The target is an extracellular protein from Lactiplantibacillus fabifermentans, possibly a single domain of it: MLLALLSFTVLWLGLNAPAQAMSNVKTMPASLRGTWYEGMSGHEYSQYKLQKNSSGFKDINRKNKVSNSYKAQVVKKLKGFSGKPKYAVIQKQKNGWYGISYNFANGISQMKRGTYKLKGRKYTVLYRVDLSAVDHQYIQKKIRVNVLFHKRINGVHTTLVSSKGMFK

The starting design is a helical minibinder of 73 residues: MSEEEKEEEKFLKEMKEVIDEFLKMIKKYKKEYDKDELVFLFQAYLMQYAFDKNLDLSEDQYEEAIKEFKKLL

Predicted complex (target, then binder):
């Protein structure tokens, strides 16, 4: 009992500190869940299917066939590497952003749910930043912020927005 | 010096090395980024570093590393 009380006291003091700490989560955050689309020219598109326990991806070619895909299980801690993502770890970050790392050597995606106005209409979107693996670097002059739409939009291709003000 | 203090000093030394490597990596474009962008990029770098090294960093350890990084901005 005394050791438990001392441990509780130390934990209680730590809980009183102002902290917006980064932490790994057990499941896909509700704000990221959904099916999201990035359109390409020629009717090609990518689909991101983010579910409670999985992070899925498909490239669909102009013949409406899947040309590349994976479905990674959301786990608390990554193990091993593979040629395709099998596992994903998700870390809560500042201001509604989440980092997603796969058991694959090439970097981290960061995502935040938002709204985006296109041709006078507001769409529910995911904002997505890919840092290609730090050890494989293309650190770019400007951070590319992609827009993934909650539905397919005819004639809309890769959409980028300014990174300024996005990470407050 | 207590064992807790020794571990904290070791952790902070490692994080300063991680920060230095990050700053070297982004040196070419550092002036193009604002402070919020730099913190955002470092958070991603630190997450990847912890994964690559199989480090199980606590929330407080992540916050401390970010705090140390911000001192250089």
């Amino acid at each position: 009992m005394l050791l438990a009380l001392l441990s509780f006291t130390v934990l209680w003091l730590g809980l009183n500190a102002p902290a917006q700490a980064m932490s790994n989560v057990k499941t896909m955050p509700a704000s990221l869940r959904g099916t999201w689309y990035e359109g390409m020219s020629g009717h090609e598109y990518s689909q991101y299917k983010l579910q409670k326990n999985s992070s899925g991806f498909k490239d669909i070619n102009r013949k409406n066939k899947v040309s590349n895909s994976y479905k990674a299980q959301v786990v608390k801690k990554l193990k091993g590497f593979s040629g395709k993502p099998k596992y994903a770890v998700i870390q809560k970050q500042k201001n509604g952003w989440y980092g997603i790392s796969y058991n694959f050597a090439n970097g981290i995606s960061q995502m935040k749910r938002g709204t985006y106005k296109l041709k006078g209409r507001k769409y529910t979107v995911l904002y997505r930043v890919d840092l290609s693996a730090v050890d494989h670097q293309y650190i770019q002059k400007k951070i590319r912020v992609n827009v993934l739409f909650h539905k397919r939009i005819n004639g809309v291709h890769t959409t980028l927005v300014s990174s300024k003000g996005m990470f407050k | 010096m207590s064992e807790e203090e020794k571990e904290e000093e070791k952790f902070l030394k490692e994080m300063k090395e991680v920060i230095d490597e990050f700053l070297k990596m982004i040196k070419k474009y550092k002036k193009e980024y604002d402070k919020d962008e730099l913190v955002f990029l470092f958070q991603a770098y630190l997450m990847q570093y912890a994964f690559d090294k199989n480090l199980d960093l606590s929330e407080d350890q992540y916050e401390e590393a970010i705090k140390e990084f911000k001192k250089l901005l």

The site consists mostly of strands and loops. The binder's second helix lies across it, placing Met47 against the target's Val89, Gln91, Gly99 and Ile108, and Phe40 against the target's Trp97, Gln110, Val129 and Phe167. Nearby, binder Glu37 meets the target's Ser163 and Lys164. The binder's first helix and the following loop run along target residues Ile139 to Ile143, while its third helix reaches target Met22 and Gln91. All structures and binding effects described here come from computation rather than measurement. Each step changes binder residues in the current lead, which at first is the starting design.

Step 1 is Asp34Glu + Met47His + Ile66Val, predicted to bind the target more loosely than the current lead. The longer Glu34 settles against target Lys164, but His47 loses methionine's contact with target Val89, and Val66 no longer reaches target Met22. The binder also shifts. A polar ring may suit the surface around Val89 less well than a flexible, nonpolar chain, though the three changes cannot be separated.

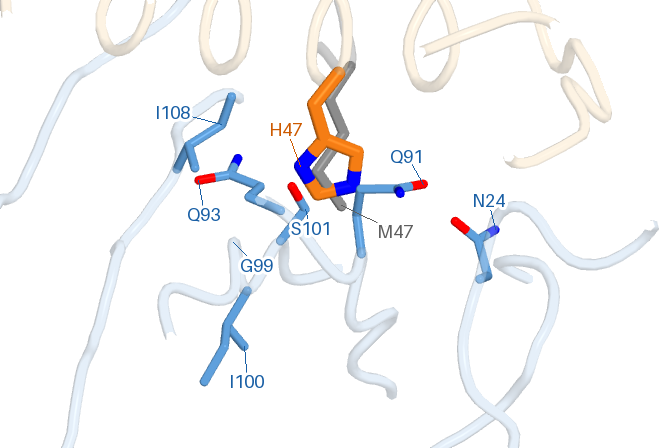
Met47His near target Gln91, Gly99 and Ile108, with the old side chain in gray, the new one in orange and target residues in blue. Throughout, dashed lines are the polar contacts of just the one model drawn; a bond that most other predictions lack is treated as absent in the text.

In step 2, the Met25Glu + Tyr33Thr + Phe51Leu variant performs worse than the current lead in the prediction. Glu25 leaves the target's nonpolar Val134 and Ile139 for His136. Thr33 keeps neither the tyrosine's hydrogen bond to the backbone of target Gln140 nor its packing on Ile143. Leu51 gives up target Leu78 and only grazes Val89, Ser101 and Ile108. As the binder moves, its Glu32 and Glu37 lose their bonds to target Lys164, so the cost may be spread along this whole edge.

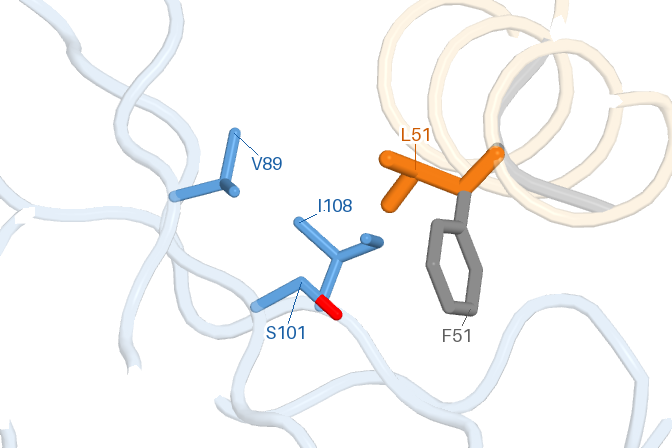
Phe51Leu beside target Val89, Ser101 and Ile108, with the earlier binder overlaid on the new pose.

The Asn54Tyr mutant of step 3 should bind less avidly than the current lead. Asn54, in a binder loop, hydrogen-bonds to target Lys77, whereas the tyrosine merely brushes target Phe81. The binder shifts, separating its Ala44 from target Leu131 and its Tyr62 from target Met22. The bulky ring apparently offers too little to replace the small polar contact.

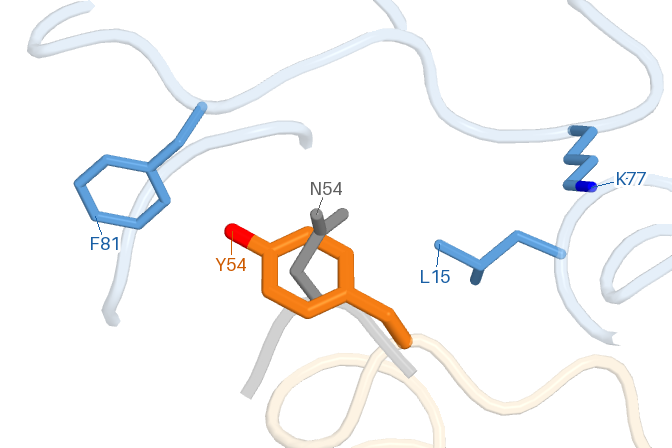
Asn54Tyr with target Leu15, Lys77 and Phe81.

Step 4 introduces Met25Asn + Glu37Gln + Phe40Leu, a large predicted setback for binding. The variant has no reliable placement on the target, so only the old contacts can guide interpretation. Gln37 lacks the charge that paired Glu37 with target Lys164, Leu40 is smaller than the ring that spanned target Trp97, Val129 and Phe167, and Asn25 is a polar substitute beside target Ile139. Any of these could contribute.

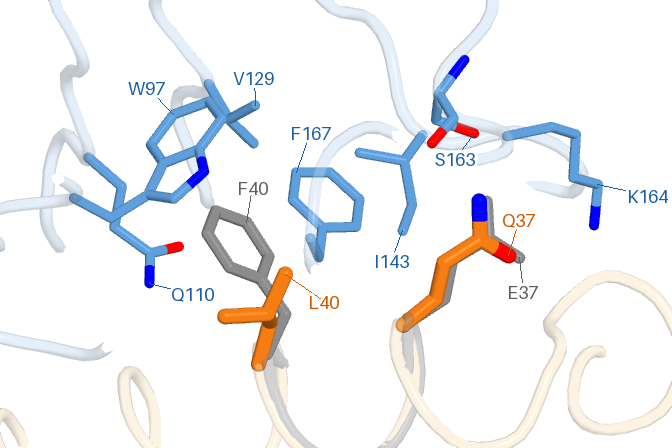
Glu37Gln + Phe40Leu, overlaid on the earlier pose, among target Trp97, Gln110, Val129, Ser163, Lys164 and Phe167.

In step 5, Phe40Leu + Tyr62Gly + Glu63His appears strongly unfavorable to predicted binding. Again no dependable complex emerges. Glycine removes the side chain that rested on target Met22 and hydrogen-bonded to Gln91, and it may loosen the third helix. His63 replaces a glutamate that touched target Ala19. Phe40Leu is common to this step and the previous one, which suggests that the ring matters without proving it.

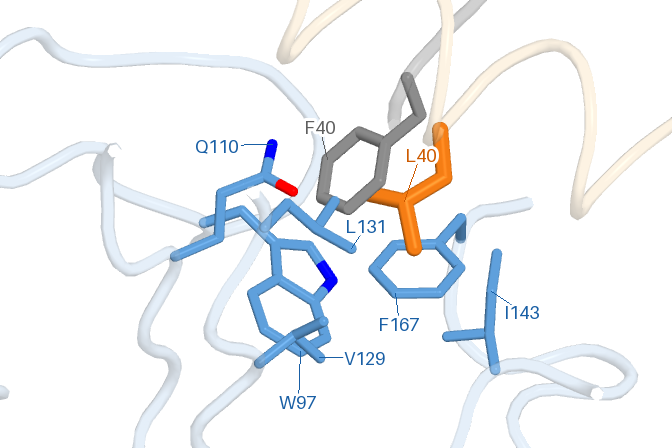
Phe40Leu with target Trp97, Gln110, Val129 and Phe167.

Step 6 gives the binder Glu32Arg + Tyr33Phe + Leu41Tyr, and it falls far short of the current lead in modelled binding. Its position on the target is unresolved. Arg32 would bring positive charge near the target's Lys141 and Lys164, and Phe33 lacks the hydroxyl that probably made the bond to target Gln140. Tyr41 could also crowd the space that leucine occupied against target Leu131 and Ile143.

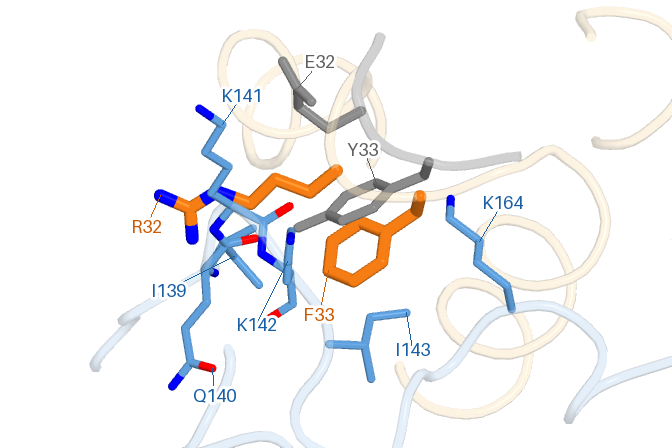
Tyr33Phe + Glu32Arg, overlaid on the earlier pose, near target Gln140, Lys141, Ile143 and Lys164.

With Glu37Tyr alone, in step 7, the binder is predicted to hold the target much more loosely. Glu37 hydrogen-bonds to target Ser163, forms a salt bridge with Lys164, and lies against Ile143 and Phe167. Exchanging it for tyrosine is enough to leave no convincing bound arrangement. The position seems to need glutamate's charge, its slimmer shape, or both.

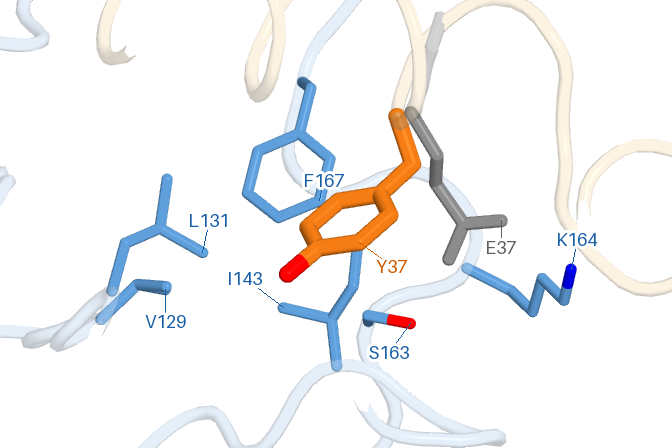
Glu37Tyr, overlaid on the earlier pose, with target Ile143, Ser163, Lys164 and Phe167.

In step 8, the Phe51Leu variant performs better than the current lead in the prediction and takes its place. Leucine trades the ring's packing on target Leu78 for faint contact with Ser101 and Ile108, which hardly explains the gain. Further along the helix, binder Gln43 now meets target Gln93 and Lys94 and hydrogen-bonds to the Lys94 backbone, although binder Glu32 loses its bond to target Lys164. The smaller side chain may let the helix sit more comfortably. The loss in step 2 therefore probably came from the changes that accompanied Phe51Leu.

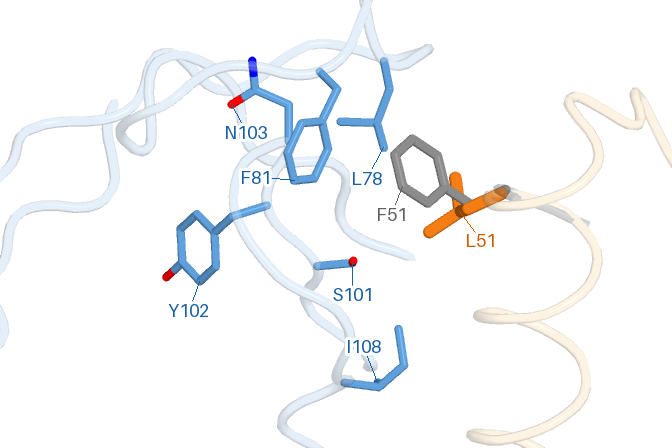
Phe51Leu near target Leu78, Phe81, Ser101 and Ile108.

The Phe22Leu + Glu37Arg + Gln43Val mutant of step 9 should bind far less avidly than the current lead, which now carries Leu51. No trustworthy docking is found. Arg37 reverses the charge of the residue bonded to target Ser163, and Val43 cannot make a side-chain hydrogen bond to target Lys94. Phe22 has no consistent target contact, though replacing it could affect the binder's fold. The result agrees with step 7, without isolating position 37.

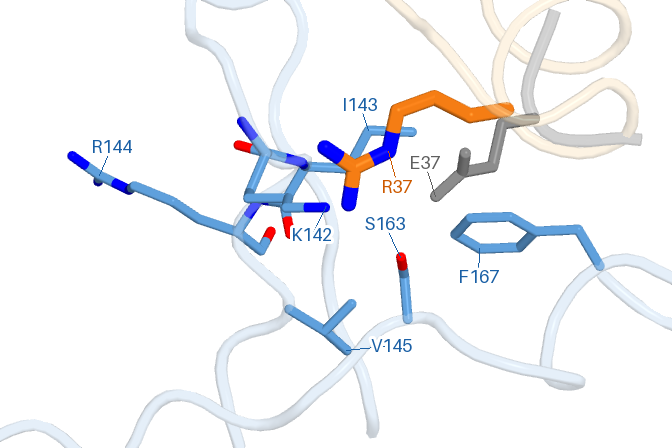
Glu37Arg, overlaid on the earlier pose, near target Ile143, Arg144, Ser163 and Phe167.

Step 10, Glu63Asn, is a roughly neutral change for predicted binding, and the current lead stays. Glu63 has no lasting contact with the target in this design, and asparagine only skims target Lys94. Binder Gln43 loses its hold on that lysine, while binder Met25 gains contact with target His136. Position 63 appears peripheral.

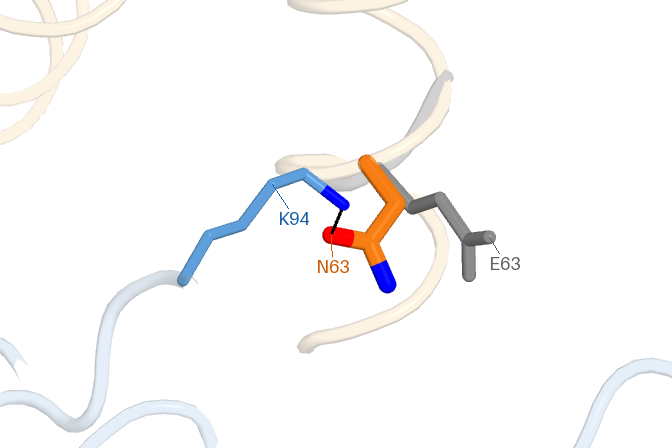
Glu63Asn and target Lys94, with the earlier binder overlaid on the new pose.

In step 11, Met25Phe seems largely inconsequential for predicted binding, and it is not carried forward. Methionine only just reaches target Ile139 in the current lead, while phenylalanine lies against both Ile139 and His136. This edge evidently has room for a ring, but the added contact brings no clear benefit.

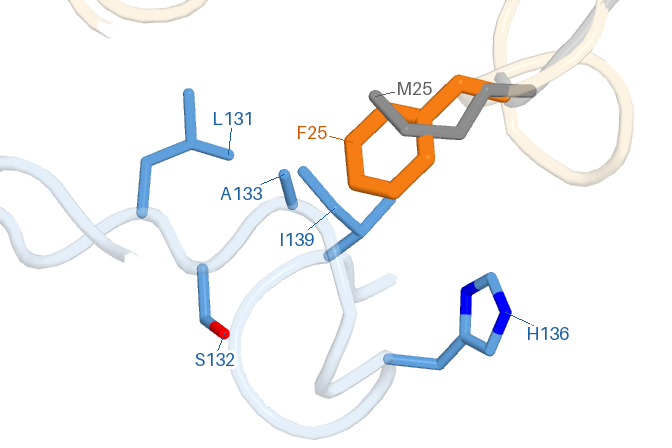
Met25Phe beside target His136 and Ile139, with the earlier binder overlaid on the new pose.

Carrying Leu41Arg, the binder of step 12 badly underperforms the current lead in modelled binding. Leu41 rests on target Ile143, and with arginine there the complex cannot be modelled reliably. A long, charged side chain is probably hard to accommodate against this nonpolar spot. Together with the tyrosine in step 6, this suggests little tolerance for larger, more polar residues.

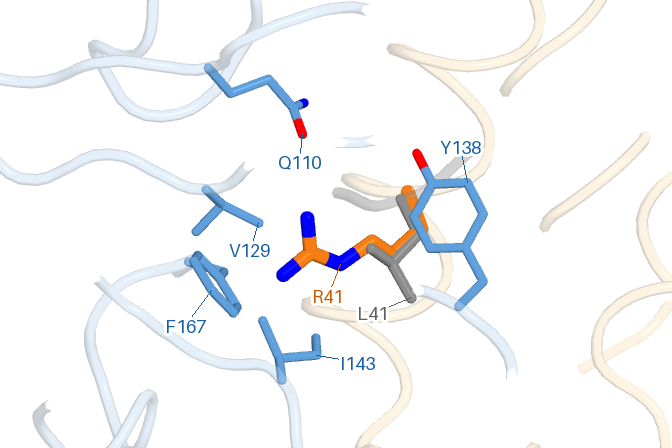
Leu41Arg, overlaid on the earlier pose, near target Val129, Tyr138, Ile143 and Phe167.

Step 13, Met25Leu + Met47Thr + Asp56Tyr, is predicted to bind much more loosely than the current lead, and yields no credible binding geometry. Met25 scarcely meets the target and Asp56 has no regular partner there, whereas Met47 covers target Val89, Gln91, Gly99, Ile100 and Ile108. Short, branched threonine would leave much of that surface uncovered and is less suited to a helix. It is the likeliest cause, but it is not tested alone.

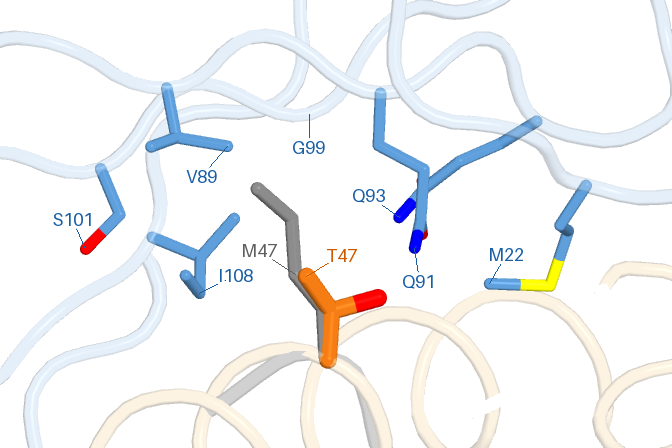
Met47Thr, overlaid on the earlier pose, with target Val89, Gln91, Gly99 and Ile108.

In step 14, the Tyr49Trp + Leu51Phe + Glu63Asp variant is expected to perform worse than the current lead. Neither residue at position 49 engages the target, and Asp63 only grazes target Gln20 and Ala21. The restored Phe51 returns to target Leu78, while binder Ala44 loses target Leu131. Despite a few contacts gained elsewhere, the outcome fits the preference for leucine seen in step 8.

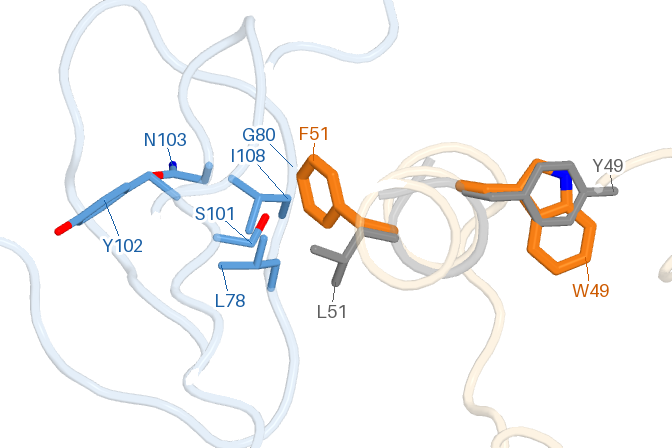
Leu51Phe + Tyr49Trp near target Leu78, Ser101 and Ile108.

The Gln48Ile mutant of step 15 should bind less avidly than the current lead. Gln48 lies against target Asn106 and Ile108 and hydrogen-bonds to the backbone of Gly107. Isoleucine packs against target Gly107, Ile108 and Ala133 but cannot supply that bond. Binder Gln43 also loses target Lys94, and binder Ala44 loses target Leu131. Nonpolar packing seems a poor exchange for an amide that can satisfy the target's backbone.

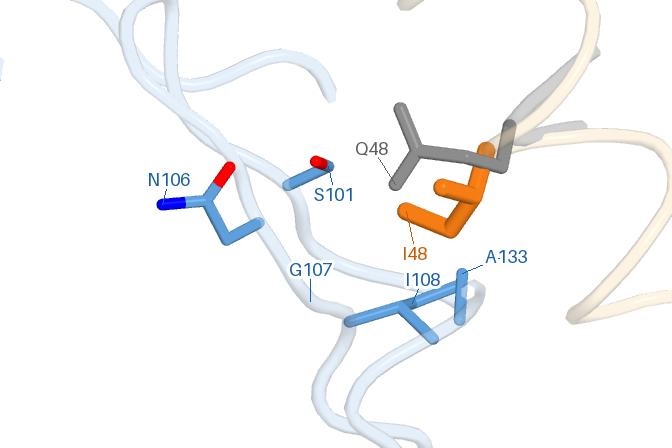
Gln48Ile with target Asn106, Gly107, Ile108 and Ala133.

Step 16 introduces Ala44Gly + Met47Phe + Asp52Arg, a predicted improvement for binding that becomes the current lead. Phe47 keeps all of methionine's partners and adds target Ser101. Gly44 only lightly meets target Ile108, Gln110 and Leu131, where alanine packed, and Arg52 brushes target Phe104, Ala105 and Val134. Elsewhere, binder Ile26 reaches target Ile139, Glu32 regains its bond to target Lys164, and Gln48 bonds to the backbone of target Ala133. A broad ring lying over target Gly99 is a plausible source of the gain, but none of the three changes can be credited individually.

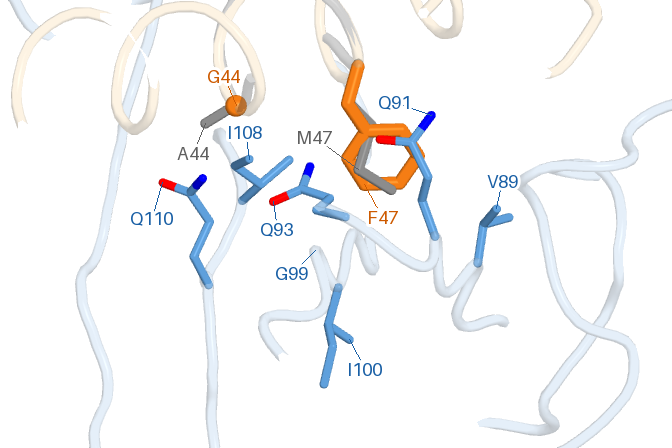
Met47Phe + Ala44Gly near target Val89, Gln91, Gly99, Ile108 and Gln110, with the earlier binder overlaid on the new pose.

The best design overall carries Ala44Gly + Met47Phe + Phe51Leu + Asp52Arg. It has a confidently modelled interface and is predicted to bind far better than the starting design: MSEEEKEEEKFLKEMKEVIDEFLKMIKKYKKEYDKDELVFLFQGYLFQYALRKNLDLSEDQYEEAIKEFKKLL

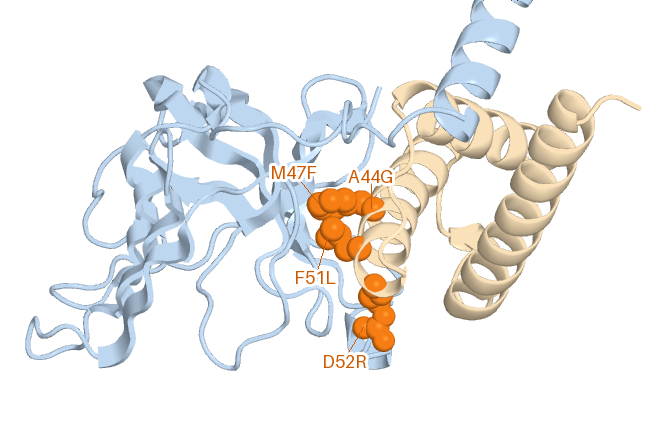
The whole final complex, with the target in pale blue, the binder in pale orange and the side chains that differ from the start as orange spheres.

For this target, the predictions favor a central helix with nonpolar packing and a few well-placed polar groups. The clearest evidence, from single changes, supports Glu37 beside target Ser163 and Lys164, Leu41 on target Ile143, Gln48 bonding to the target's backbone, and leucine over phenylalanine at 51. Combined changes suggest keeping Phe40 against target Trp97, Val129 and Phe167, a large nonpolar residue at 47 over target Val89, Gly99 and Ile108, and the hydrogen-bonding tyrosines at 33 and 62. Gly44 and Arg52 are compatible with the best design, though their own value is unknown. Position 25 accepts phenylalanine and position 63 accepts asparagine, with no clear gain. The predictions argue against replacing Glu37, putting bulky or charged residues at 41, using small or polar ones at 47, and trading the amides at 48 and 54 for side chains that lose their hydrogen bonds.